A tryptophan in a loop is the most distinctive residue of this site on a DUF7878 domain-containing protein from Bacillaceae. It shares the surface with methionines, prolines and many charged side chains.

Target sequence: MFRSKHNIPKVKFDYKFTSDESDIPMKMRKGPSVAMRVEGELEIKINEITYFKENIALLEFYVSLNEWIKKNKKKNKVTEYRYYTMEYEKGEPIISLIPFDYKARLTTIWETQQLYNVFDLDYITEQMEISRKKLGRDIEHHYRISLKSFVGKIPLRKY

Starting minibinder, 65 residues: QTEVEMEYTAESAAGDIVLLTAMYPDPNEVSPEELQEKKEDFKEAFLKRYNRRQAIERARRGEDR

Predicted structure:
């Protein structure tokens, strides 16, 4: 496959929920298990080609993105994003964004295939922020929960 | 607001269930019995996902029949 060295890749974050509100017991809807019961298939495409496709804890993913955005605002720069999931016992992130200069590399330990994964920093950061906002609204809609009740309440795994 | 942080341990798949109390920043919001019930429910939900993930990883390595 030929690849132009001036080609700027595009990324898309898509998801499909694989559970719903009936999978969350009524008395547990403000409890920690929601982080594990809100689940679905995340697909990351680079130039319309699948790069990552796994069923993950989508609320956990949302919280990790939210904490990263908050950290970036506090430090006034784009920091490295590292998504550690509790369901993966090794102490390494399953998805990372690694900034360098005006660019960033998007990596995963579960890539479906090797693809060129370097993006303009501002572009990929904006796409991840858009995805976080949309995911948050979709979670609230699909599961009929309020994400404000989970600020500071999602279990943290220390590494 | 007080953030409560508990130490947790990760062990085997079946034992990986220690929760941070940051989820309950005011311990007066829940009884000890309610807290224990929520921890058990989290353990159940977590183990379901963890076991599914282990099965997928085994199949990808060719270890599952």
């Amino acid at each position: 496959m030929f690849r132009s060295k001036h080609n700027i890749p595009k990324v898309k974050f898509d998801y499909k929920f694989t559970s719903d509100e009936s999978d969350i017991p009524m008395k547990m809807r403000k409890g920690p298990s929601v982080a594990m019961r809100v689940e679905g298939e995340l697909e990351i495409k680079i130039n319309e080609i699948t790069y990552f496709k796994e069923n993950i804890a989508l609320l956990e993913f949302y919280v990790s993105l939210n904490e990263w955005i908050k950290k970036n605002k506090k430090k006034n720069k784009v920091t490295e994003y590292r998504y550690y999931t509790m369901e993966y016992e090794k102490g390494e992130p399953i998805i990372s964004l690694i900034p360098f200069d005006y660019k960033a590399r998007l990596t995963t330990i579960w890539e479906t295939q090797q693809l060129y994964n370097v993006f303009d920093l501002d572009y990929i950061t904006e796409q991840m922020e858009i995805s976080r906002k949309k995911l948050g609204r979709d979670i609230e809609h699909h599961y009929r929960i309020s994400l404000k009740s989970f600020v500071g309440k999602i279990p943290l795994r220390k590494y | 607001q007080t953030e409560v942080e508990m130490e947790y341990t990760a062990e085997s798949a079946a034992g990986d269930i220690v929760l941070l109390t940051a989820m309950y920043p005011d311990p007066n919001e829940v009884s000890p019995e309610e807290l224990q019930e929520k921890k058990e429910d989290f353990k159940e939900a977590f183990l379901k996902r963890y076991n599914r993930r282990q099965a997928i990883e085994r199949a990808r390595r060719g270890e599952d029949r």

All structures and binding changes here are computed predictions, not observations. Edits always refer to binder residues.

## Candidate 1

Does Phe42→Gln/Glu57→Thr compromise binding relative to the starting design?

Prediction: Yes, severely. In the starting helix, Phe42 rests against target Pro32, Ser33, Met36 and Met86, while Glu57 hydrogen-bonds to target Trp110. The variant cannot be placed reliably, so its contacts are unknown. Polar glutamine may suit that mostly greasy patch poorly. The starting design stays.

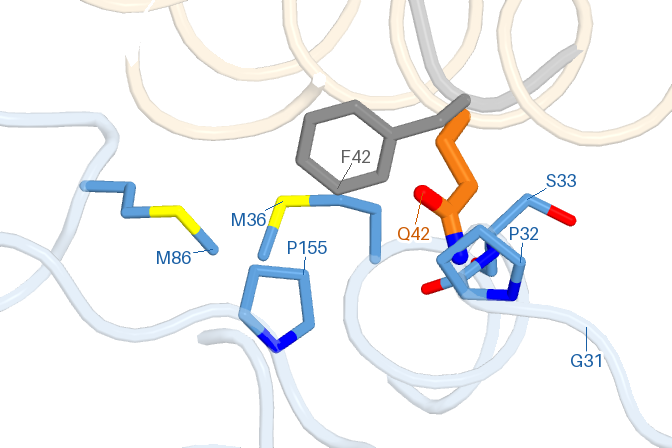
Phe42→Gln laid onto the earlier pose, with the old side chain gray, the new one orange and target residues, including Pro32, Met36 and Met86, blue. Throughout, dashed lines are the polar contacts of just the one model drawn; the text goes by what most predictions agree on, which may be fewer bonds.

## Candidate 2

Does Tyr8→Thr/Glu57→Ser tend to improve or spoil binding?

Prediction: It seems to do neither. Position 8, on the binder's first strand, lets go of target Arg157, and position 57 loses its hydrogen bond to target Trp110. The binder shifts, bringing its Ile17 against target Met86 and its Thr21 against target Pro155, which may compensate. Neither edit is kept.

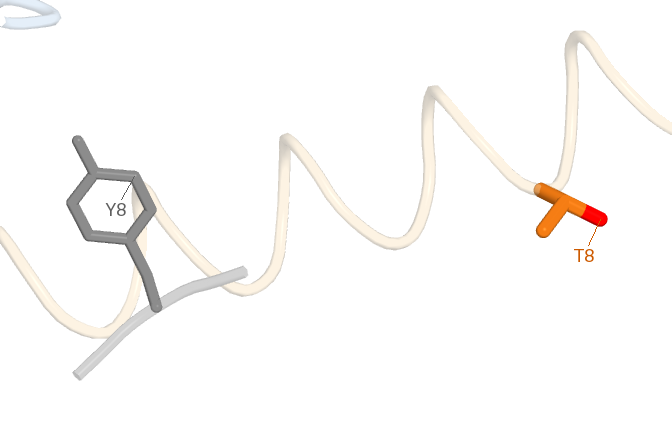
Tyr8→Thr, with the old binder laid onto the new pose.

## Candidate 3

Does Arg49→Phe/Arg53→Leu hurt binding?

Prediction: Yes, badly. On the helix, Arg49 forms salt bridges with target Glu39 and Glu87, and Arg53 with target Glu54 and Glu87. Both hydrogen-bond to target Asn55. No trustworthy pose emerges for the variant, plausibly because hydrophobic side chains cannot satisfy this acidic patch. The arginines stay.

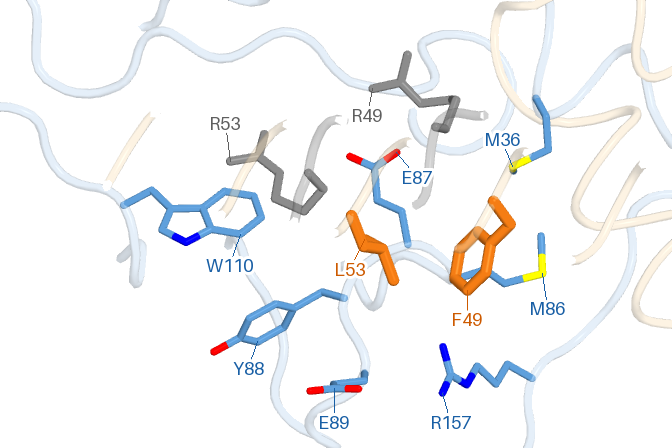
Arg49→Phe/Arg53→Leu laid onto the earlier pose, near target Met36, Glu87 and Trp110.

## Candidate 4

Is the Arg53→Ile/Gln54→Glu variant a weaker or stronger partner?

Prediction: Much weaker, it appears. Ile53 touches target Glu87 and Trp110 but cannot make arginine's salt bridges. Binder position 54, previously just grazing the surface, now puts a negative charge beside target Glu89. Lost attraction and added repulsion could both contribute, and the edits are dropped.

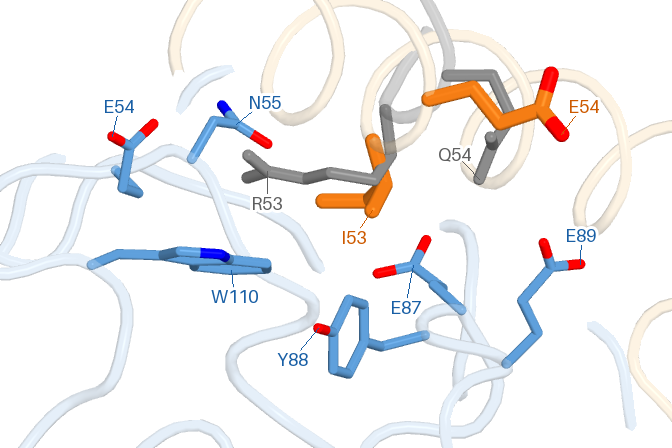
Arg53→Ile/Gln54→Glu with target Glu54, Glu87, Glu89 and Trp110.

## Candidate 5

Which verdict describes the binding consequence of Lys38→Tyr/Asp41→Trp?

Prediction: Improvement. Helix position 38 trades a hydrogen bond to the backbone of target Lys27 for packing against target Lys30 and Gly31. Position 41 gives up polar links to target Ser33 and Arg37, and its tryptophan lies against target Lys27 and Met28. As the pose shifts, binder Glu44 takes over the salt bridge. Aromatic rings may cover this loop well, though neither edit can be credited alone. This becomes the best design so far.

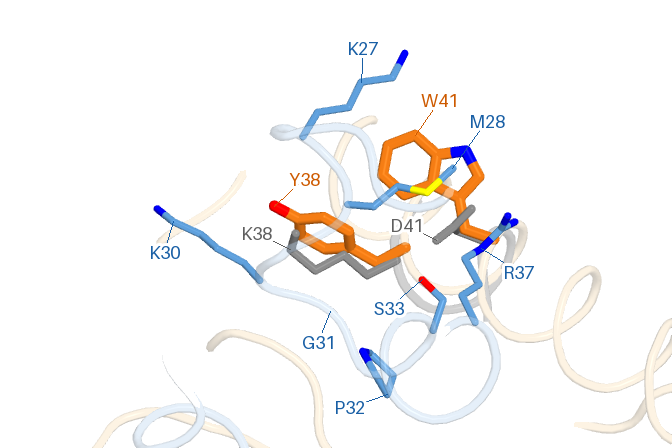
Lys38→Tyr/Asp41→Trp with target Lys27, Met28, Lys30, Gly31 and Arg37.

## Candidate 6

Is Glu7→Met/Trp41→His/Arg53→Tyr predicted to bind more strongly than the best design so far?

Prediction: No, far more weakly. Strand position 7 has no lasting contact either way. In a shifted pose, His41 keeps target Met28 and exchanges target Lys27 for Arg37. Tyr53 packs broadly but forfeits the salt bridges to target Glu54 and Glu87, a likely cost. None is retained.

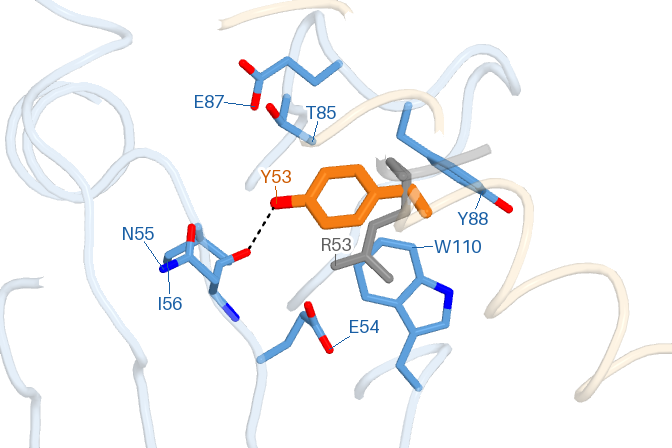
Arg53→Tyr with target Glu54, Glu87, Tyr88 and Trp110.

## Candidate 7

Does Leu19→Glu/Tyr24→Leu/Trp41→Asp compromise binding?

Prediction: No, it is an improvement. On the second strand, previously idle position 19 gains a hydrogen bond involving backbone with target Arg157, while Leu24 only brushes target Pro32, where tyrosine sat snugly. Restored Asp41 regains its hydrogen bond to target Ser33 and salt bridge to target Arg37. These polar links may outweigh the lost packing, and tryptophan is evidently dispensable. All three edits carry forward.

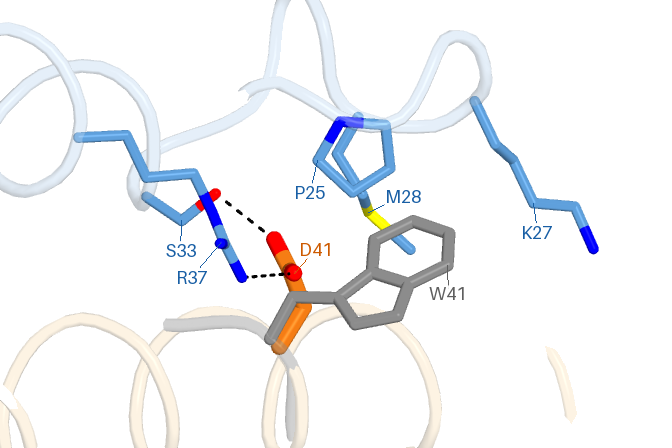
Trp41→Asp with target Lys27, Met28, Ser33 and Arg37.

## Candidate 8

Would you expect Glu19→Leu/Phe42→Leu to improve or spoil binding?

Prediction: It tends to improve it. Leu42 keeps target Pro32 and Ser33 and touches target Pro155 in place of Met86. Position 19 moves from target Arg157 to pair backbone to backbone with target Lys158, and binder Thr21 pairs likewise with target Leu156. The smaller side chain at 42 may let the strand settle along the target's tail, though its effect is not isolated. Both edits join the best design so far.

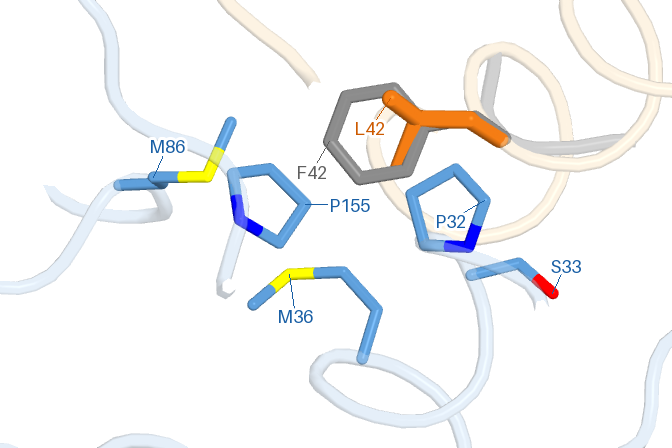
Phe42→Leu with target Pro32, Ser33, Met86 and Pro155.

## Candidate 9

Does Tyr38→Val/Leu42→Thr hurt binding?

Prediction: Yes, greatly. Tyr38 now hydrogen-bonds to the backbone of target Lys27 and covers target Met28 and Gly31, whereas valine merely touches that lysine. Thr42 retains target Ser33 but loses Pro32 and Pro155, and binder Leu19 loses its backbone pairing. These short, branched side chains probably lack the reach needed. Both are discarded.

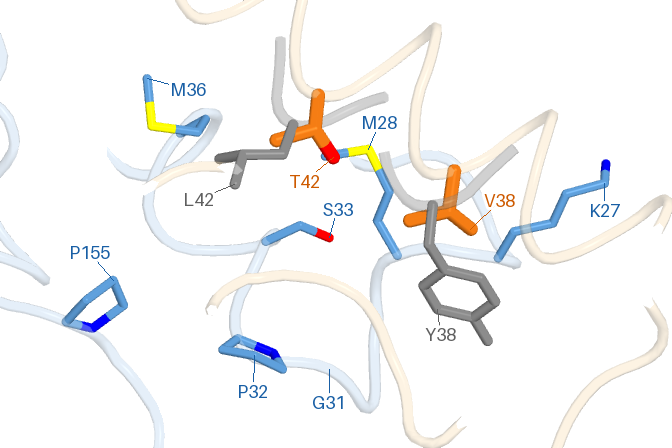
Tyr38→Val/Leu42→Thr with target Lys27, Met28, Pro32 and Ser33.

## Candidate 10

Does Asp16→Glu/Glu44→Gln make a weaker or stronger partner?

Prediction: A far weaker one, it appears. Locally the change looks attractive: strand position 16 swaps an unfavorable neighbor, target Glu89, for a salt bridge with target Arg157, and helix position 44 loses only a glancing contact with target Arg37. But the binder shifts and its Leu19 unpairs from target Lys158, which may cost more than the bridge repays. Neither edit stays.

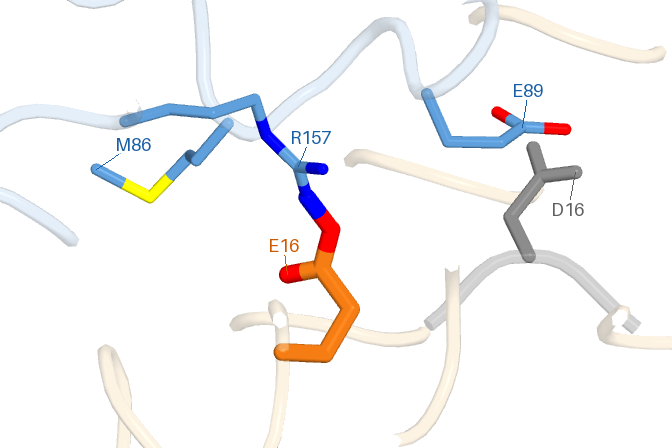
Asp16→Glu with target Met86, Glu89 and Arg157, the old binder laid onto the new pose.

## Candidate 11

What does Leu19→Glu/Thr21→Tyr mean for binding?

Prediction: Decline, and a large one. The backbone pairing with target Lys158 and Leu156 disappears. Glu19 instead lies against target Met86, Pro155 and Arg157, and Tyr21 finds no stable partner. Since Glu19 belongs to the improved candidate 7, the trouble is probably the disrupted pairing more than glutamate as such. The edits are set aside.

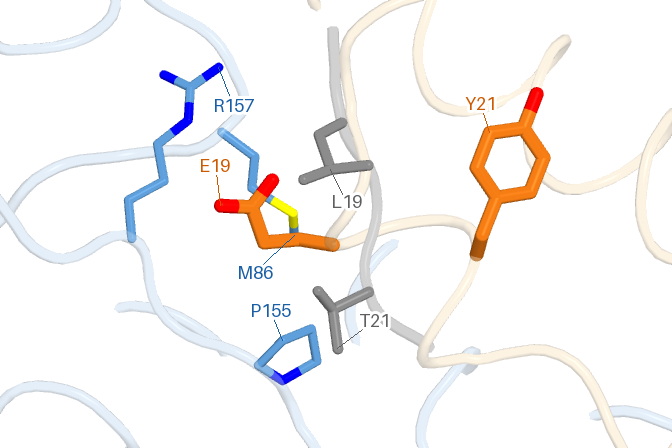
Leu19→Glu/Thr21→Tyr with target Met86, Pro155 and Arg157, the old binder laid onto the new pose.

## Candidate 12

Is Ala22→Gly/Glu37→Arg/Arg53→Val predicted to bind more strongly?

Prediction: No, much more weakly. The edits remove Ala22's side chain from target Pro32, reverse the charge facing target Lys27, and take away the arginine bridging target Glu54 and Glu87. Any could matter, and without a dependable pose the new contacts are unknown. None carries forward.

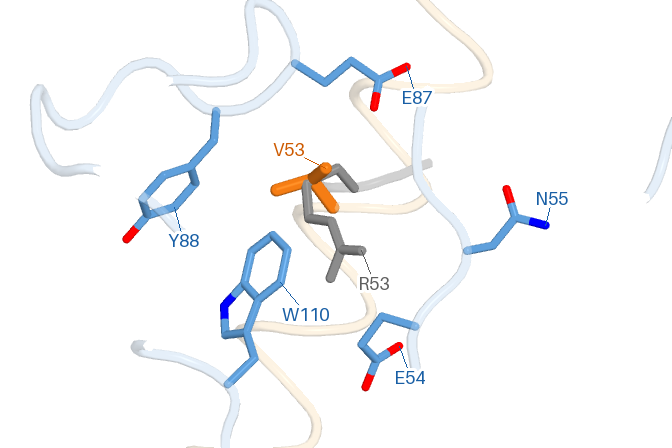
Arg53→Val with target Glu54, Glu87 and Trp110.

## Candidate 13

Does Leu20→Ile/Arg60→Ile compromise binding relative to the best design so far?

Prediction: Yes, it does. Strand position 20 turns a faint contact with target Met86 into real packing, but helix position 60 loses its salt bridge to target Glu54, and binder Glu57 no longer lies against target Trp110. A looser hold at this end of the helix may be responsible. Both edits are dropped.

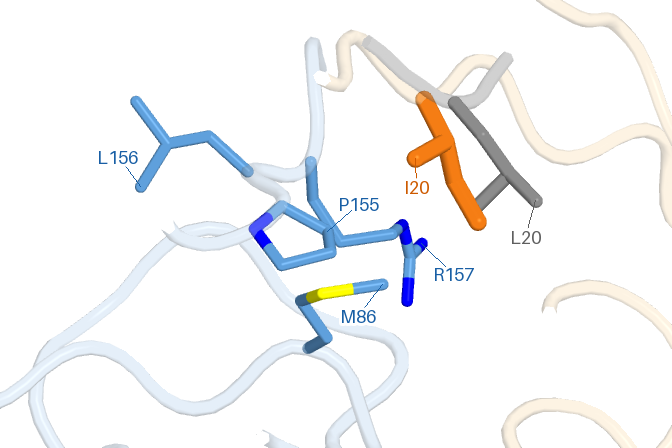
Leu20→Ile with target Met86, Leu156 and Arg157.

## Candidate 14

Does Met23→Trp/Glu57→Gln tend to improve or spoil binding?

Prediction: Seemingly neither. Strand residue Trp23 leans on target Lys153 just as methionine does. Gln57 still touches target Trp110, although the hydrogen bond and the contact with target Tyr88 are gone. As in candidate 2, that bond looks expendable. The best design so far is unchanged.

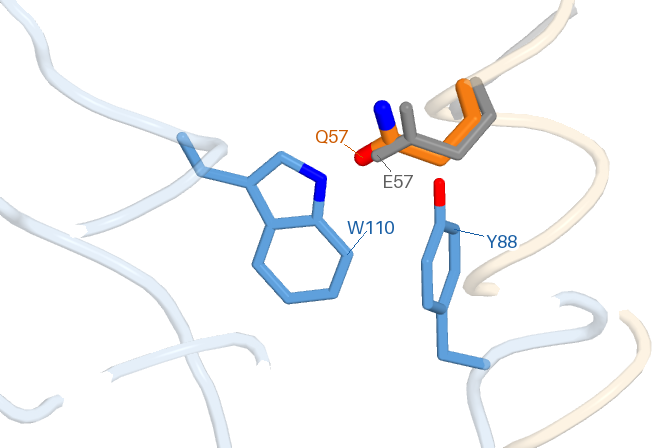
Glu57→Gln with target Tyr88 and Trp110.

## Candidate 15

Does Leu19→Phe/Leu24→Ile/Arg53→His hurt binding?

Prediction: Yes, heavily. Phe19 preserves the backbone pairing with target Lys158, while Ile24 eases away from target Pro32. Histidine, shorter than arginine and mostly neutral, keeps only target Trp110 and makes no salt bridge. That makes position 53 the likeliest cause, and the edits are not adopted.

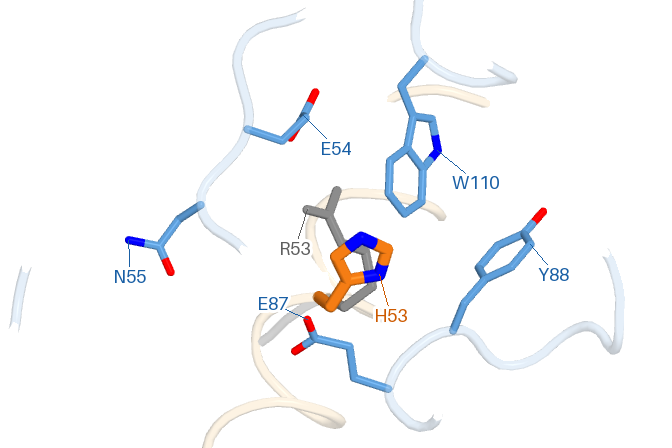
Arg53→His with target Glu54, Glu87 and Trp110.

## Candidate 16

Is the Leu19→Ala/Tyr38→His variant a weaker or stronger partner?

Prediction: Apparently far weaker. His38 keeps target Met28 but loses target Gly31 and the hydrogen bond to target Lys27. In the shifted pose, Ala19 sits on target Met86, and the strand unpairs from target Leu156 and Lys158. Either smaller side chain could unsettle the fit, and neither is kept.

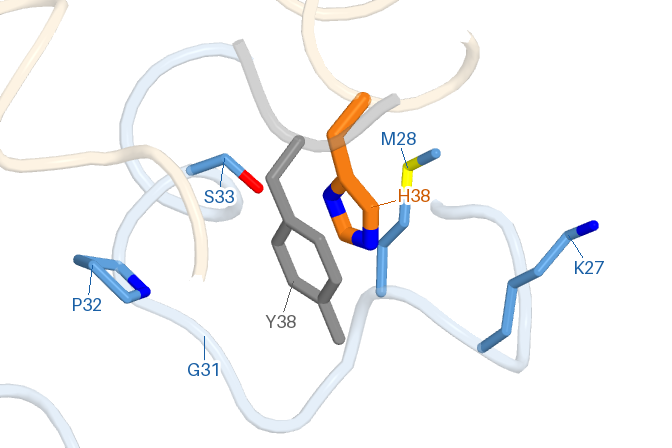
Tyr38→His with target Lys27, Met28 and Gly31.

## Candidate 17

What verdict sums up the effect of Glu7→Tyr/Glu57→Ala on binding?

Prediction: Decline, and a steep one. Glu7 by now forms a salt bridge with target Lys158, and Glu57 meets target Tyr88 and Trp110. Neither replacement holds a contact. Since candidates with serine or glutamine at 57 hold level, suspicion falls on position 7, though alanine may contribute. Both glutamates stay.

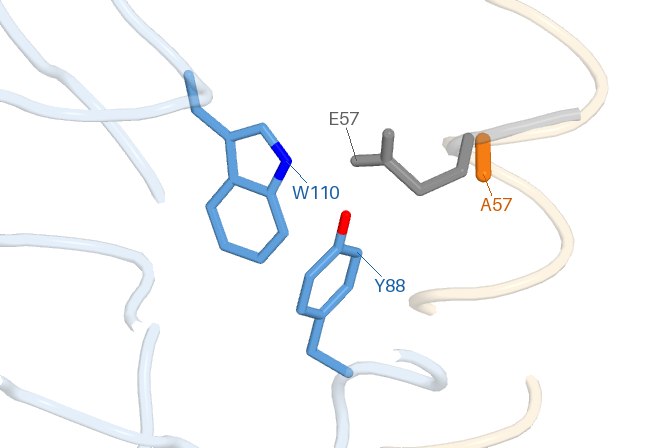
Glu57→Ala with target Tyr88 and Trp110.

## Candidate 18

Is Asp41→His/Leu42→Tyr predicted to bind more strongly?

Prediction: No, it appears to bind far more weakly. His41 touches target Pro25 and Met28 but loses the salt bridge to target Arg37 and hydrogen bond to target Ser33. Tyr42 leaves target Pro32 and Pro155 for Met36 as the binder shifts. Lost charge and a bulkier, more polar side chain may both play a part. Neither edit is retained.

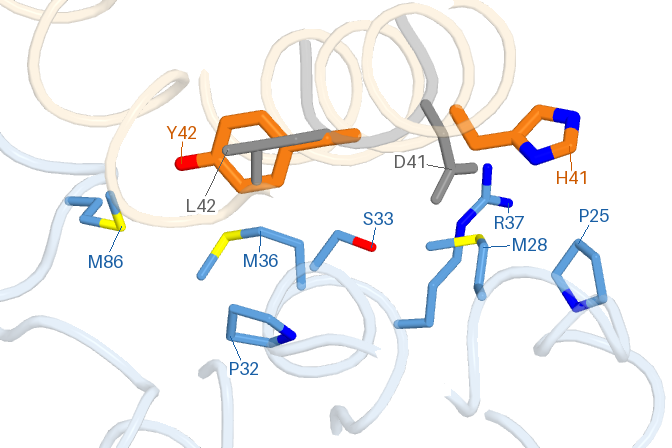
Asp41→His/Leu42→Tyr with target Met28, Pro32, Ser33, Met36 and Arg37.

## What this target wants

The best design overall is candidate 8, predicted to bind far better than the start. Its net edits are Tyr24→Leu/Lys38→Tyr/Phe42→Leu.

Final sequence: QTEVEMEYTAESAAGDIVLLTAMLPDPNEVSPEELQEYKEDLKEAFLKRYNRRQAIERARRGEDR

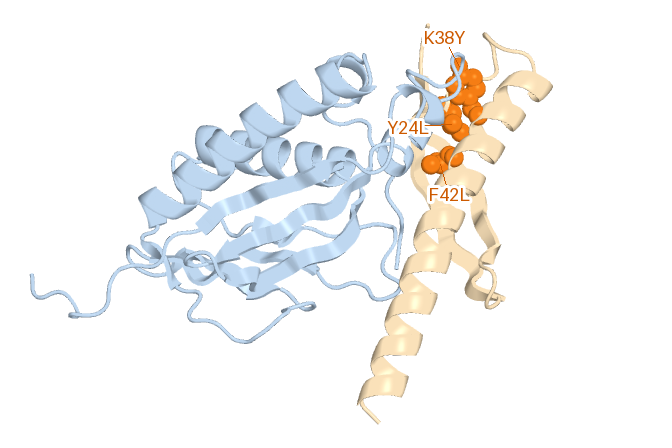
The final complex, with the target pale blue, the binder pale orange and side chains that differ from the start as orange spheres.

Because every candidate combines edits, preferences at single positions are inferences. The predictions favor a helix presenting arginines at 49, 53 and 60 to the acidic patch of target Glu39, Glu54 and Glu87. Earlier on that helix, they favor tyrosine at 38 over the target's Lys27 to Gly31 loop, and leucine at 42 between target Pro32 and Pro155. Aspartate at 41 suits target Ser33 and Arg37, though tryptophan also appears in an improved design. Binder Phe46, never edited, covers target Met36 and Met86.

The predictions also favor backbone pairing of binder positions 19 and 21 with target Lys158 and Leu156, supported by an acidic side chain at binder position 7. Positions 23 and 57 seem to allow some variation.

They disfavor replacing binder Arg53, shortening Tyr38, putting histidine at 41 or a polar side chain at 42, and adding negative charge at 54. Even a new salt bridge looks like a poor trade in these models when the strand loses its pairing with the target's tail.